The target is the bacterial sulfur carrier protein ThiS: MPTPLGRQCETMKVIIRNPRRQELEVHGRRRVADLLRELGLNPESHVVIRGDDLLTSDEWLQETDTVEVVSAISGGQG

The starting binder is a nanobody: AVQLQASGGGFVQPGGSLRLSCAASGFTDSIKGMGWFRQAPGKEREFVSAIGGSGGSIYYADSVKGRFTISRDNSKNTVYLQMNSLRAEDTATYYCAANPRPGLVQTMTYDYWGQGTQVTVSS

Predicted structure:
């Protein structure tokens, strides 16, 4: 749940690297699996990276995070 | 028959504002998401913004963050795109799309498309 204090300016940055680079501003926190579903990406074939960490599907993404979404089966365009 | 009616385009000077509307009708299933895409001549259609069916899942392309705001009117199956601080690079035909399935950002996940409305930003 959002806090009662109403943080209005914080948004997540999501970078989709494949098939081509796409940068998104995303509002609201959610789990990794929910992000992938909402992006239309299969969670079994994509991973989410926060900094140097690969995140699991049940981890929470916060509105201040910057994450990258990449194909888990490499061979695509960087 | 399913219809998406996009409107609100026009000619505007750089720094100006426009508000686009997309009204959906004829759907038998609930709409899971609605979004805006744009296409300039000679370019591929690109994602602009989308809002989920619950209204809580909001996405923007980085190129429009802070300038464009998507909203929806739950009573009318209508989404709006408020476009502020417009730039020449925003010139395009803007298409709205609707999806009875999950997936908000990719063109290939949207089943229904409107005819588009022209936005031209020029001095």
């Amino acid at each position: 749940m959002p806090t009662p204090l109403g943080r209005q300016c914080e948004t997540m940055k999501v970078i989709i690297r494949n098939p081509r680079r796409q940068e998104l501003e995303v509002h609201g926190r959610r789990r990794v699996a929910d992000l992938l579903r909402e992006l239309g990406l299969n969670p079994e074939s994509h991973v989410v990276i926060r900094g140097d960490d690969l995140l699991t599907s049940d981890e929470w993404l916060q509105e201040t995070d910057t994450v990258e979404v990449v194909s888990a089966i490499s061979g695509g365009q960087g | 028959a399913v219809q998406l009616q996009a409107s609100g385009g026009g000619f505007v000077q750089p720094g100006g504002s426009l508000r686009l509307s997309c009204a959906a009708s004829g759907f038998t299933d609930s709409i899971k998401g609605m979004g805006w895409f744009r296409q300039a001549p000679g370019k591929e259609r690109e994602f602009v913004s989308a809002i989920g069916g619950s209204g809580g899942s909001i996405y923007y392309a980085d190129s429009v963050k802070g300038r464009f705001t998507i909203s929806r009117d739950n009573s009318k199956n209508t989404v709006y795109l408020q476009m502020n601080s417009l730039r020449a690079e925003d010139t395009a035909t803007y298409y709205c799309a609707a999806n009875p399935r999950p997936g908000l950002v990719q063109t290939m996940t949207y089943d229904y498309w409107g005819q588009g409305t022209q936005v031209t930003v020029s001095s």

The site on ThiS combines a strand, around Glu23 to His27, with a neighboring helix that carries Leu35, Glu38 and Leu39. Binder residues Ile58, Tyr60 and Asp62 form backbone hydrogen bonds along that strand, while binder Phe47, Tyr59 and Val105 rest against hydrophobic side chains of the strand and helix. Numbering runs sequentially along each chain and follows no antibody scheme.

Every structure and outcome here is computed, and none is measured. Each variant is made from the best design so far, called the incumbent, and is compared with it.

K32N replaces a lysine in the binder's CDR1 loop that has no lasting contact with ThiS. The substitution is expected to lower affinity for the target. The variant has no reliably modelled binding position, and the contacts do not explain why.

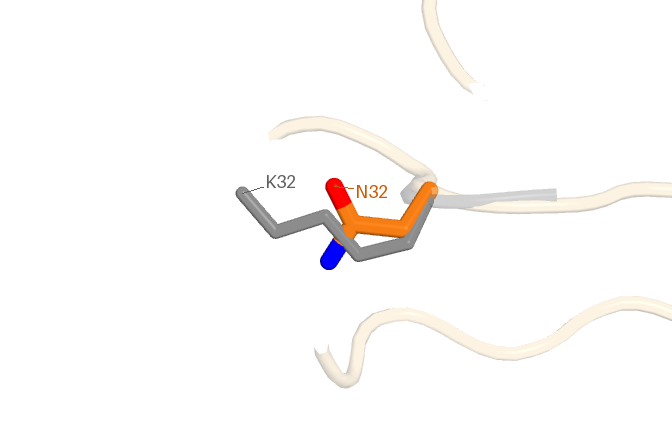
K32N laid onto the incumbent's pose, with the old side chain gray and the new one orange; target residues, blue in close-ups, are too distant to appear. In every panel, a dashed line is a polar contact in that particular model; only those that persist from model to model count as bonds in the text.

V105L enlarges a CDR3 valine that sits against target Leu24 and Leu39. This variant is predicted to be the weaker binder, and its placement on ThiS is uncertain. Leucine keeps the hydrophobic character but is longer and branches farther from the backbone, so the likely problem is fit between the target leucines.

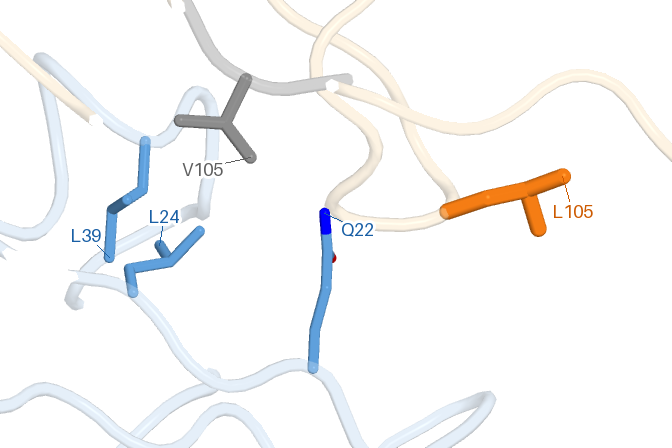
V105L laid onto the incumbent's pose, with target Gln22, Leu24 and Leu39.

S57Y puts an aromatic ring in place of a CDR2 serine that hydrogen bonds to target Glu38. In predicted binding, it is a step backward, with no dependable model of the complex. Tyrosine also has a hydroxyl, but holds it much farther out, where it probably cannot reproduce the serine's bond.

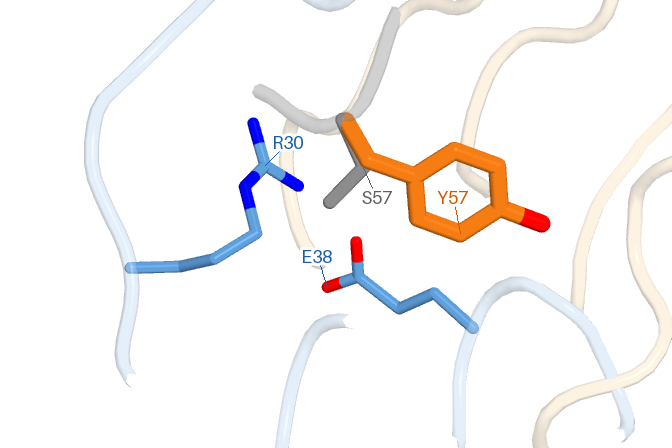
S57Y laid onto the incumbent's pose, with target Arg30 and Glu38.

S57R exchanges the same serine, the partner of target Glu38, for a long, positively charged side chain. Binding is expected to decrease, and no clear bound arrangement emerges. Arginine could in principle pair with the glutamate, but target Arg30 is also close. Taken with the tyrosine result, this suggests that the position suits a small residue.

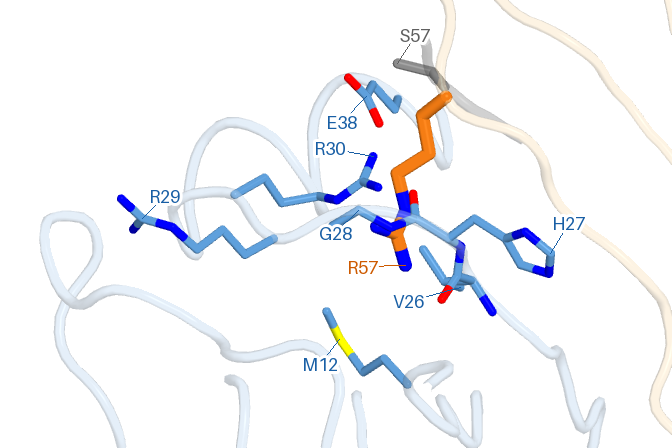
S57R laid onto the incumbent's pose, with target residues including His27, Arg29, Arg30 and Glu38.

Y59N shortens a CDR2 tyrosine that lies against target Val26, Leu35, Glu38 and Leu39 and hydrogen bonds to Arg30 and Glu38. The modelled interaction is weakened, and the binder cannot be placed with confidence. Asparagine can form hydrogen bonds, but it presumably lacks the reach and broad surface that let the ring span strand and helix.

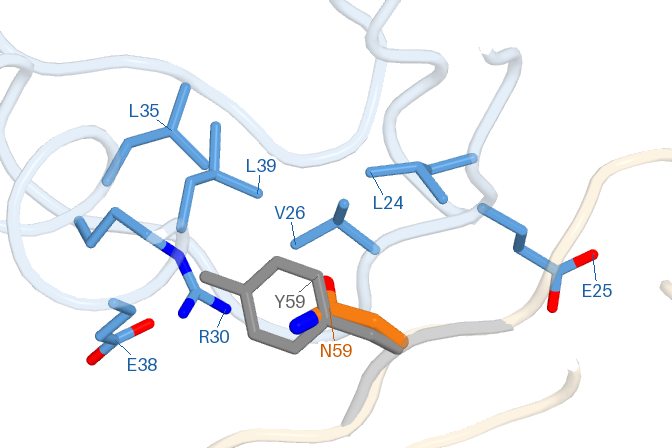
Y59N laid onto the incumbent's pose, with target residues including Val26, Arg30, Leu35, Glu38 and Leu39.

V105Q introduces an amide where the binder's valine meets target Leu24 and Leu39. It is expected to reduce affinity, and the bound geometry is unresolved. A polar group pays a price for leaving water, and leucine side chains offer no hydrogen bonds in return. Glutamine is also longer than valine, a possible drawback it shares with leucine.

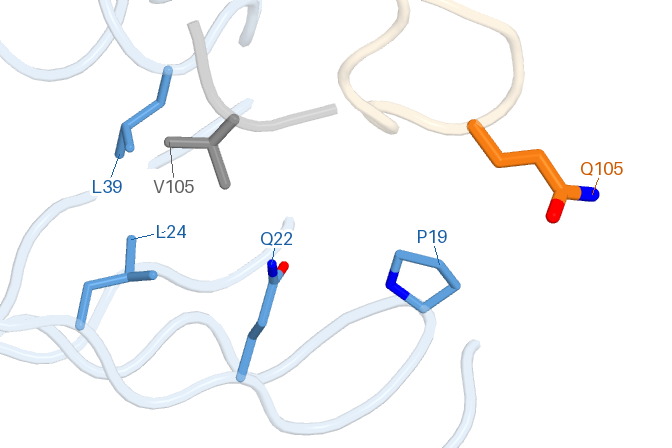
V105Q laid onto the incumbent's pose, with target Pro19, Gln22, Leu24 and Leu39.

K32D reverses the charge of the CDR1 lysine, which makes no consistent contact with the target. The variant is predicted to bind more weakly than the incumbent and has no well-defined position on ThiS. As with asparagine here, no lost contact accounts for the result, so the effect may be indirect.

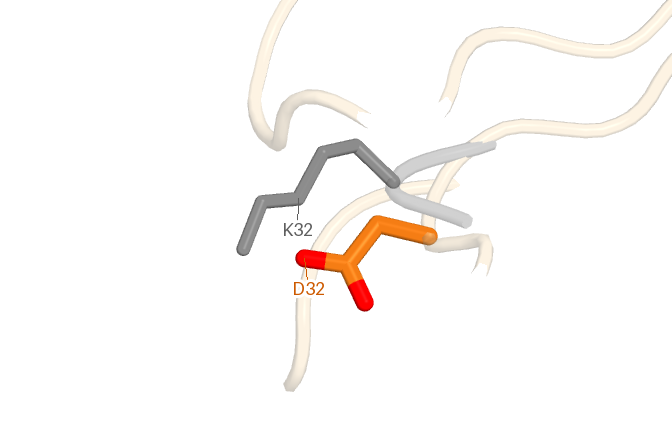
K32D laid onto the incumbent's pose, with no target residue near enough to draw.

Y59R trades the binder's ring against target Val26, Leu35, Glu38 and Leu39 for a flexible, charged chain. Computed binding suffers, and the model gives no trustworthy new contacts. Although Glu38 offers an opposite charge, much of this patch is hydrophobic. Both substitutions at position 59 point to the value of the tyrosine's packing.

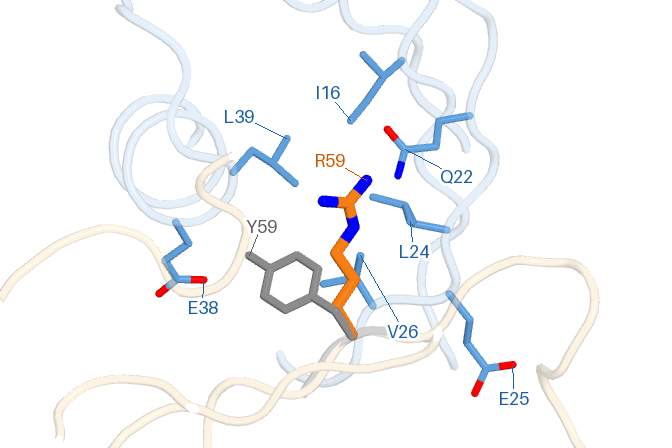
Y59R laid onto the incumbent's pose, with target residues including Leu24, Val26, Glu38 and Leu39.

P100T, still on the starting design, replaces a CDR3 proline that has no persistent contact with ThiS. Binding is expected to increase greatly, and this variant becomes the incumbent. Thr100 makes no steady contact either, but binder Leu104 now rests against target Glu38, adding to its backbone hydrogen bond there. Proline restricts the backbone and lacks an amide hydrogen, so replacing it may let the loop settle better against the helix.

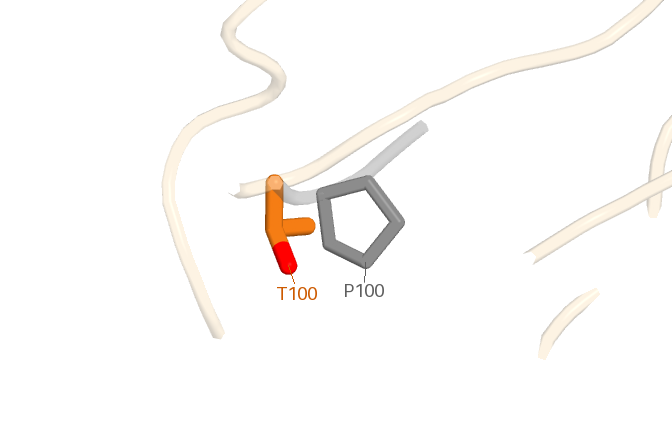
P100T, with no target residue near enough to draw.

I58T puts a smaller, more polar residue at a CDR2 position that both leans on target His27 and pairs with its backbone. The predicted interaction is greatly weakened, leaving the binder's placement in doubt. Threonine retains the backbone groups and the branching of isoleucine, which suggests that the larger nonpolar surface helps hold this strand pairing in place.

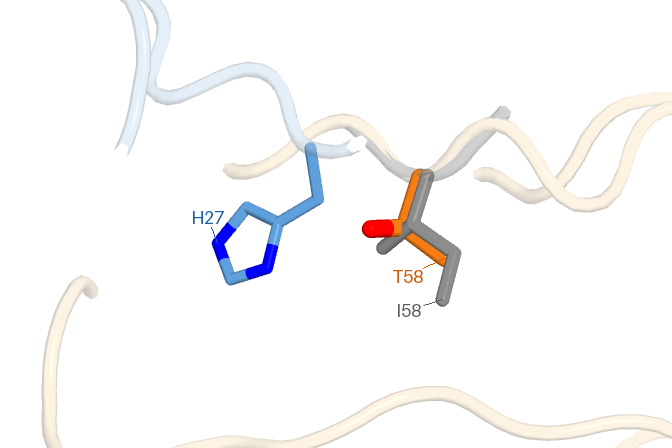
I58T, with target His27.

L104R places a positive charge on the CDR3 residue that lies against target Glu38 and bonds to its backbone. It is expected to lower affinity sharply, and no convincing complex is obtained. A salt bridge looks possible on paper, but losing the leucine's packing, or approaching target Arg37, may cost more than that pairing could return.

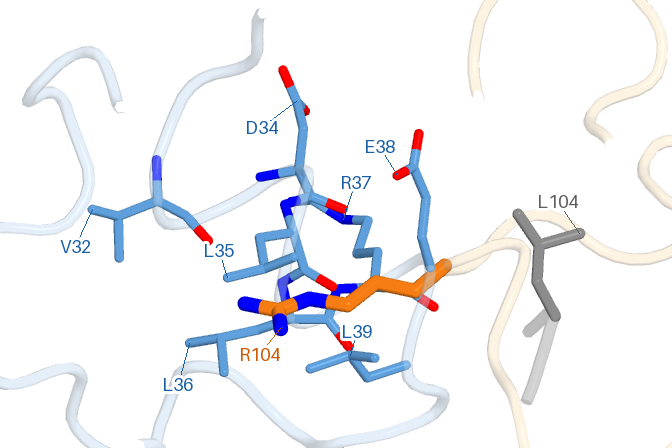
L104R laid onto the incumbent's pose, with target residues including Asp34, Arg37, Glu38 and Leu39.

G103L adds a side chain to a CDR3 glycine that only grazes target Arg37, Glu38 and Gly40. This variant is predicted to be by far the weaker binder, with no settled position on the target. Glycine permits close approach and unusual backbone angles, so leucine may crowd the end of the helix or distort the loop.

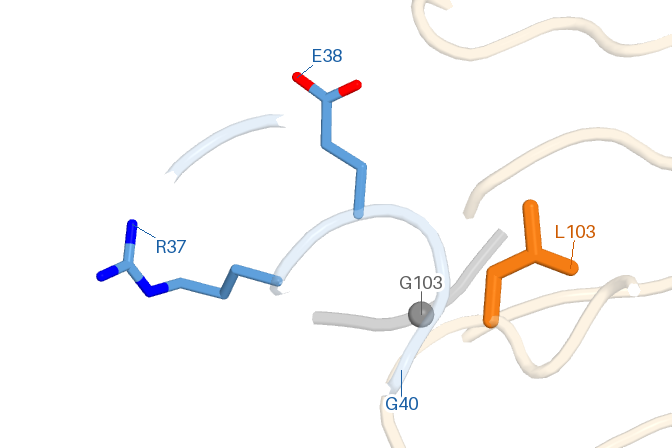
G103L, with target Arg37, Glu38 and Gly40.

T109D introduces a negative charge at a CDR3 position in marginal contact with target Gly40. In predicted binding it is an improvement, and it joins P100T in the incumbent. Asp109 just brushes target Leu39, while binder Gln106 gives up a hydrogen bond to the Leu39 backbone and gains one to target Gln22. The benefit may come from this rearrangement within the loop, since the aspartate itself touches so little.

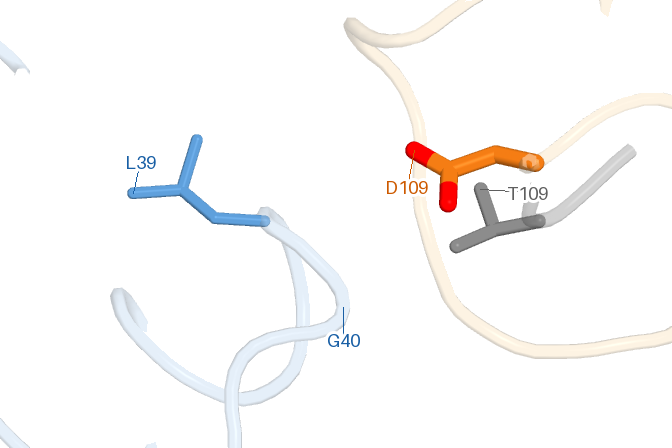
T109D, with target Leu39 and Gly40.

V105Q is now made alongside Thr100 and Asp109, in a binder whose valine still contacts target Leu24 and Leu39. Binding is expected to fall steeply, and the complex again cannot be modelled reliably. A loss in both backgrounds supports the inference that this spot needs a compact hydrophobic side chain.

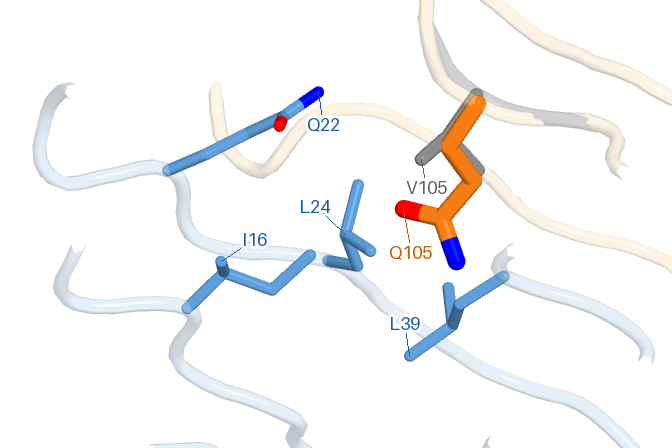
V105Q laid onto the incumbent's pose, with target Ile16, Gln22, Leu24 and Leu39.

G103L is also made in this incumbent, where the glycine lightly contacts target Arg37, Glu38, Leu39 and Gly40. The computed interaction is much weakened, and the binding position is unclear. The changes around binder Asp109 apparently do nothing to help this part of the loop accommodate a bulky residue.

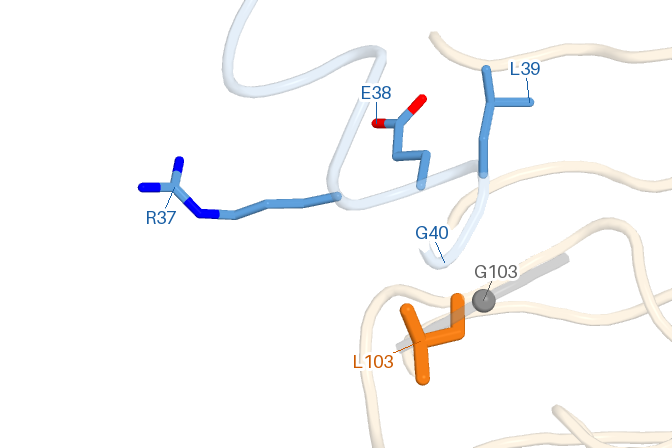
G103L, with target Arg37, Glu38, Leu39 and Gly40.

K32N is made in the same incumbent, whose CDR1 lysine still has no regular contact with ThiS. Here the substitution is expected to raise affinity, and it is carried forward. Asn32 has no stable target contact either, so the contacts do not explain the gain. Because K32N is unfavorable in the starting design, its effect appears to depend on the altered CDR3, though the roles of P100T and T109D in that reversal cannot be separated.

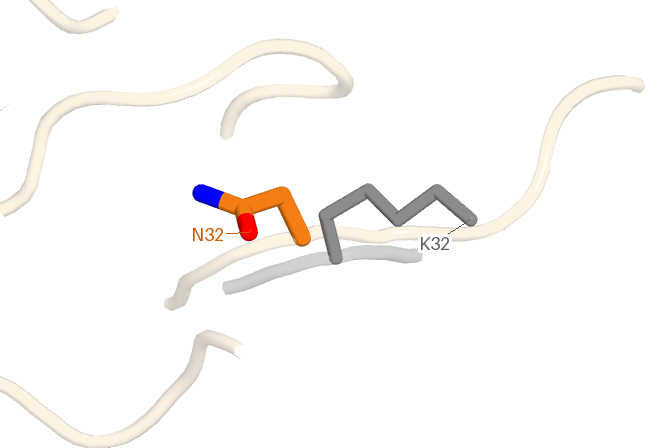
K32N, with no target residue near enough to draw.

The best design overall carries K32N, P100T and T109D, and is predicted to bind far better than the start: AVQLQASGGGFVQPGGSLRLSCAASGFTDSINGMGWFRQAPGKEREFVSAIGGSGGSIYYADSVKGRFTISRDNSKNTVYLQMNSLRAEDTATYYCAANTRPGLVQTMDYDYWGQGTQVTVSS

Its interface is modelled with confidence and keeps the original strand pairing. In it, binder Glu44 forms a salt bridge with target Arg20, Gly103 joins Leu104 in bonding to the backbone of target Glu38, and Val105 has a backbone hydrogen bond with target Gln22.

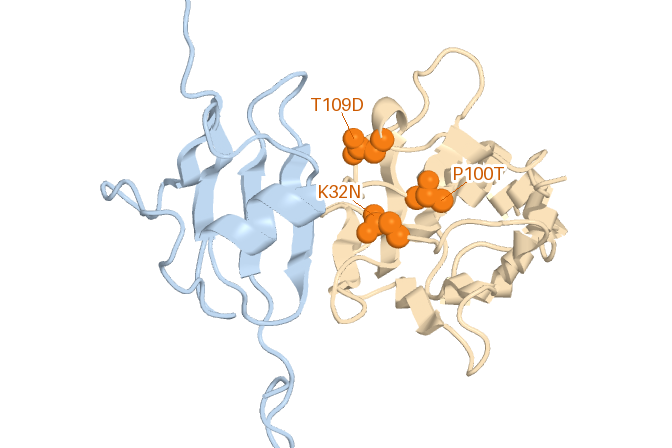
The whole final complex, with ThiS pale blue, the binder pale orange and the side chains changed by K32N, P100T and T109D as orange spheres.

The predictions favor a binder that holds the ThiS strand and helix together in one interface. Along the strand, binder positions 58, 60 and 62 supply backbone hydrogen bonds to target His27, Glu25 and Glu23, with isoleucine preferred over threonine at 58. Across the hydrophobic patch, they favor a tyrosine at 59 and a compact valine at 105, with framework Phe47 also lying against target Leu24. Near target Glu38, the preferred binder residues are a small hydrogen-bonding serine at 57, glycine at 103 and a nonpolar leucine at 104.

The predictions disfavor bulk at 57 and 103, longer side chains at 105, and polar replacements for the residues that pack. Arginine near target Glu38 fares poorly at 57, 59 and 104 alike, so a nearby opposite charge is not enough to justify a substitution. The favorable changes lie at positions with little or no target contact: threonine at 100 and aspartate at 109, which probably adjust how CDR3 meets ThiS, and asparagine at 32 once those are in place.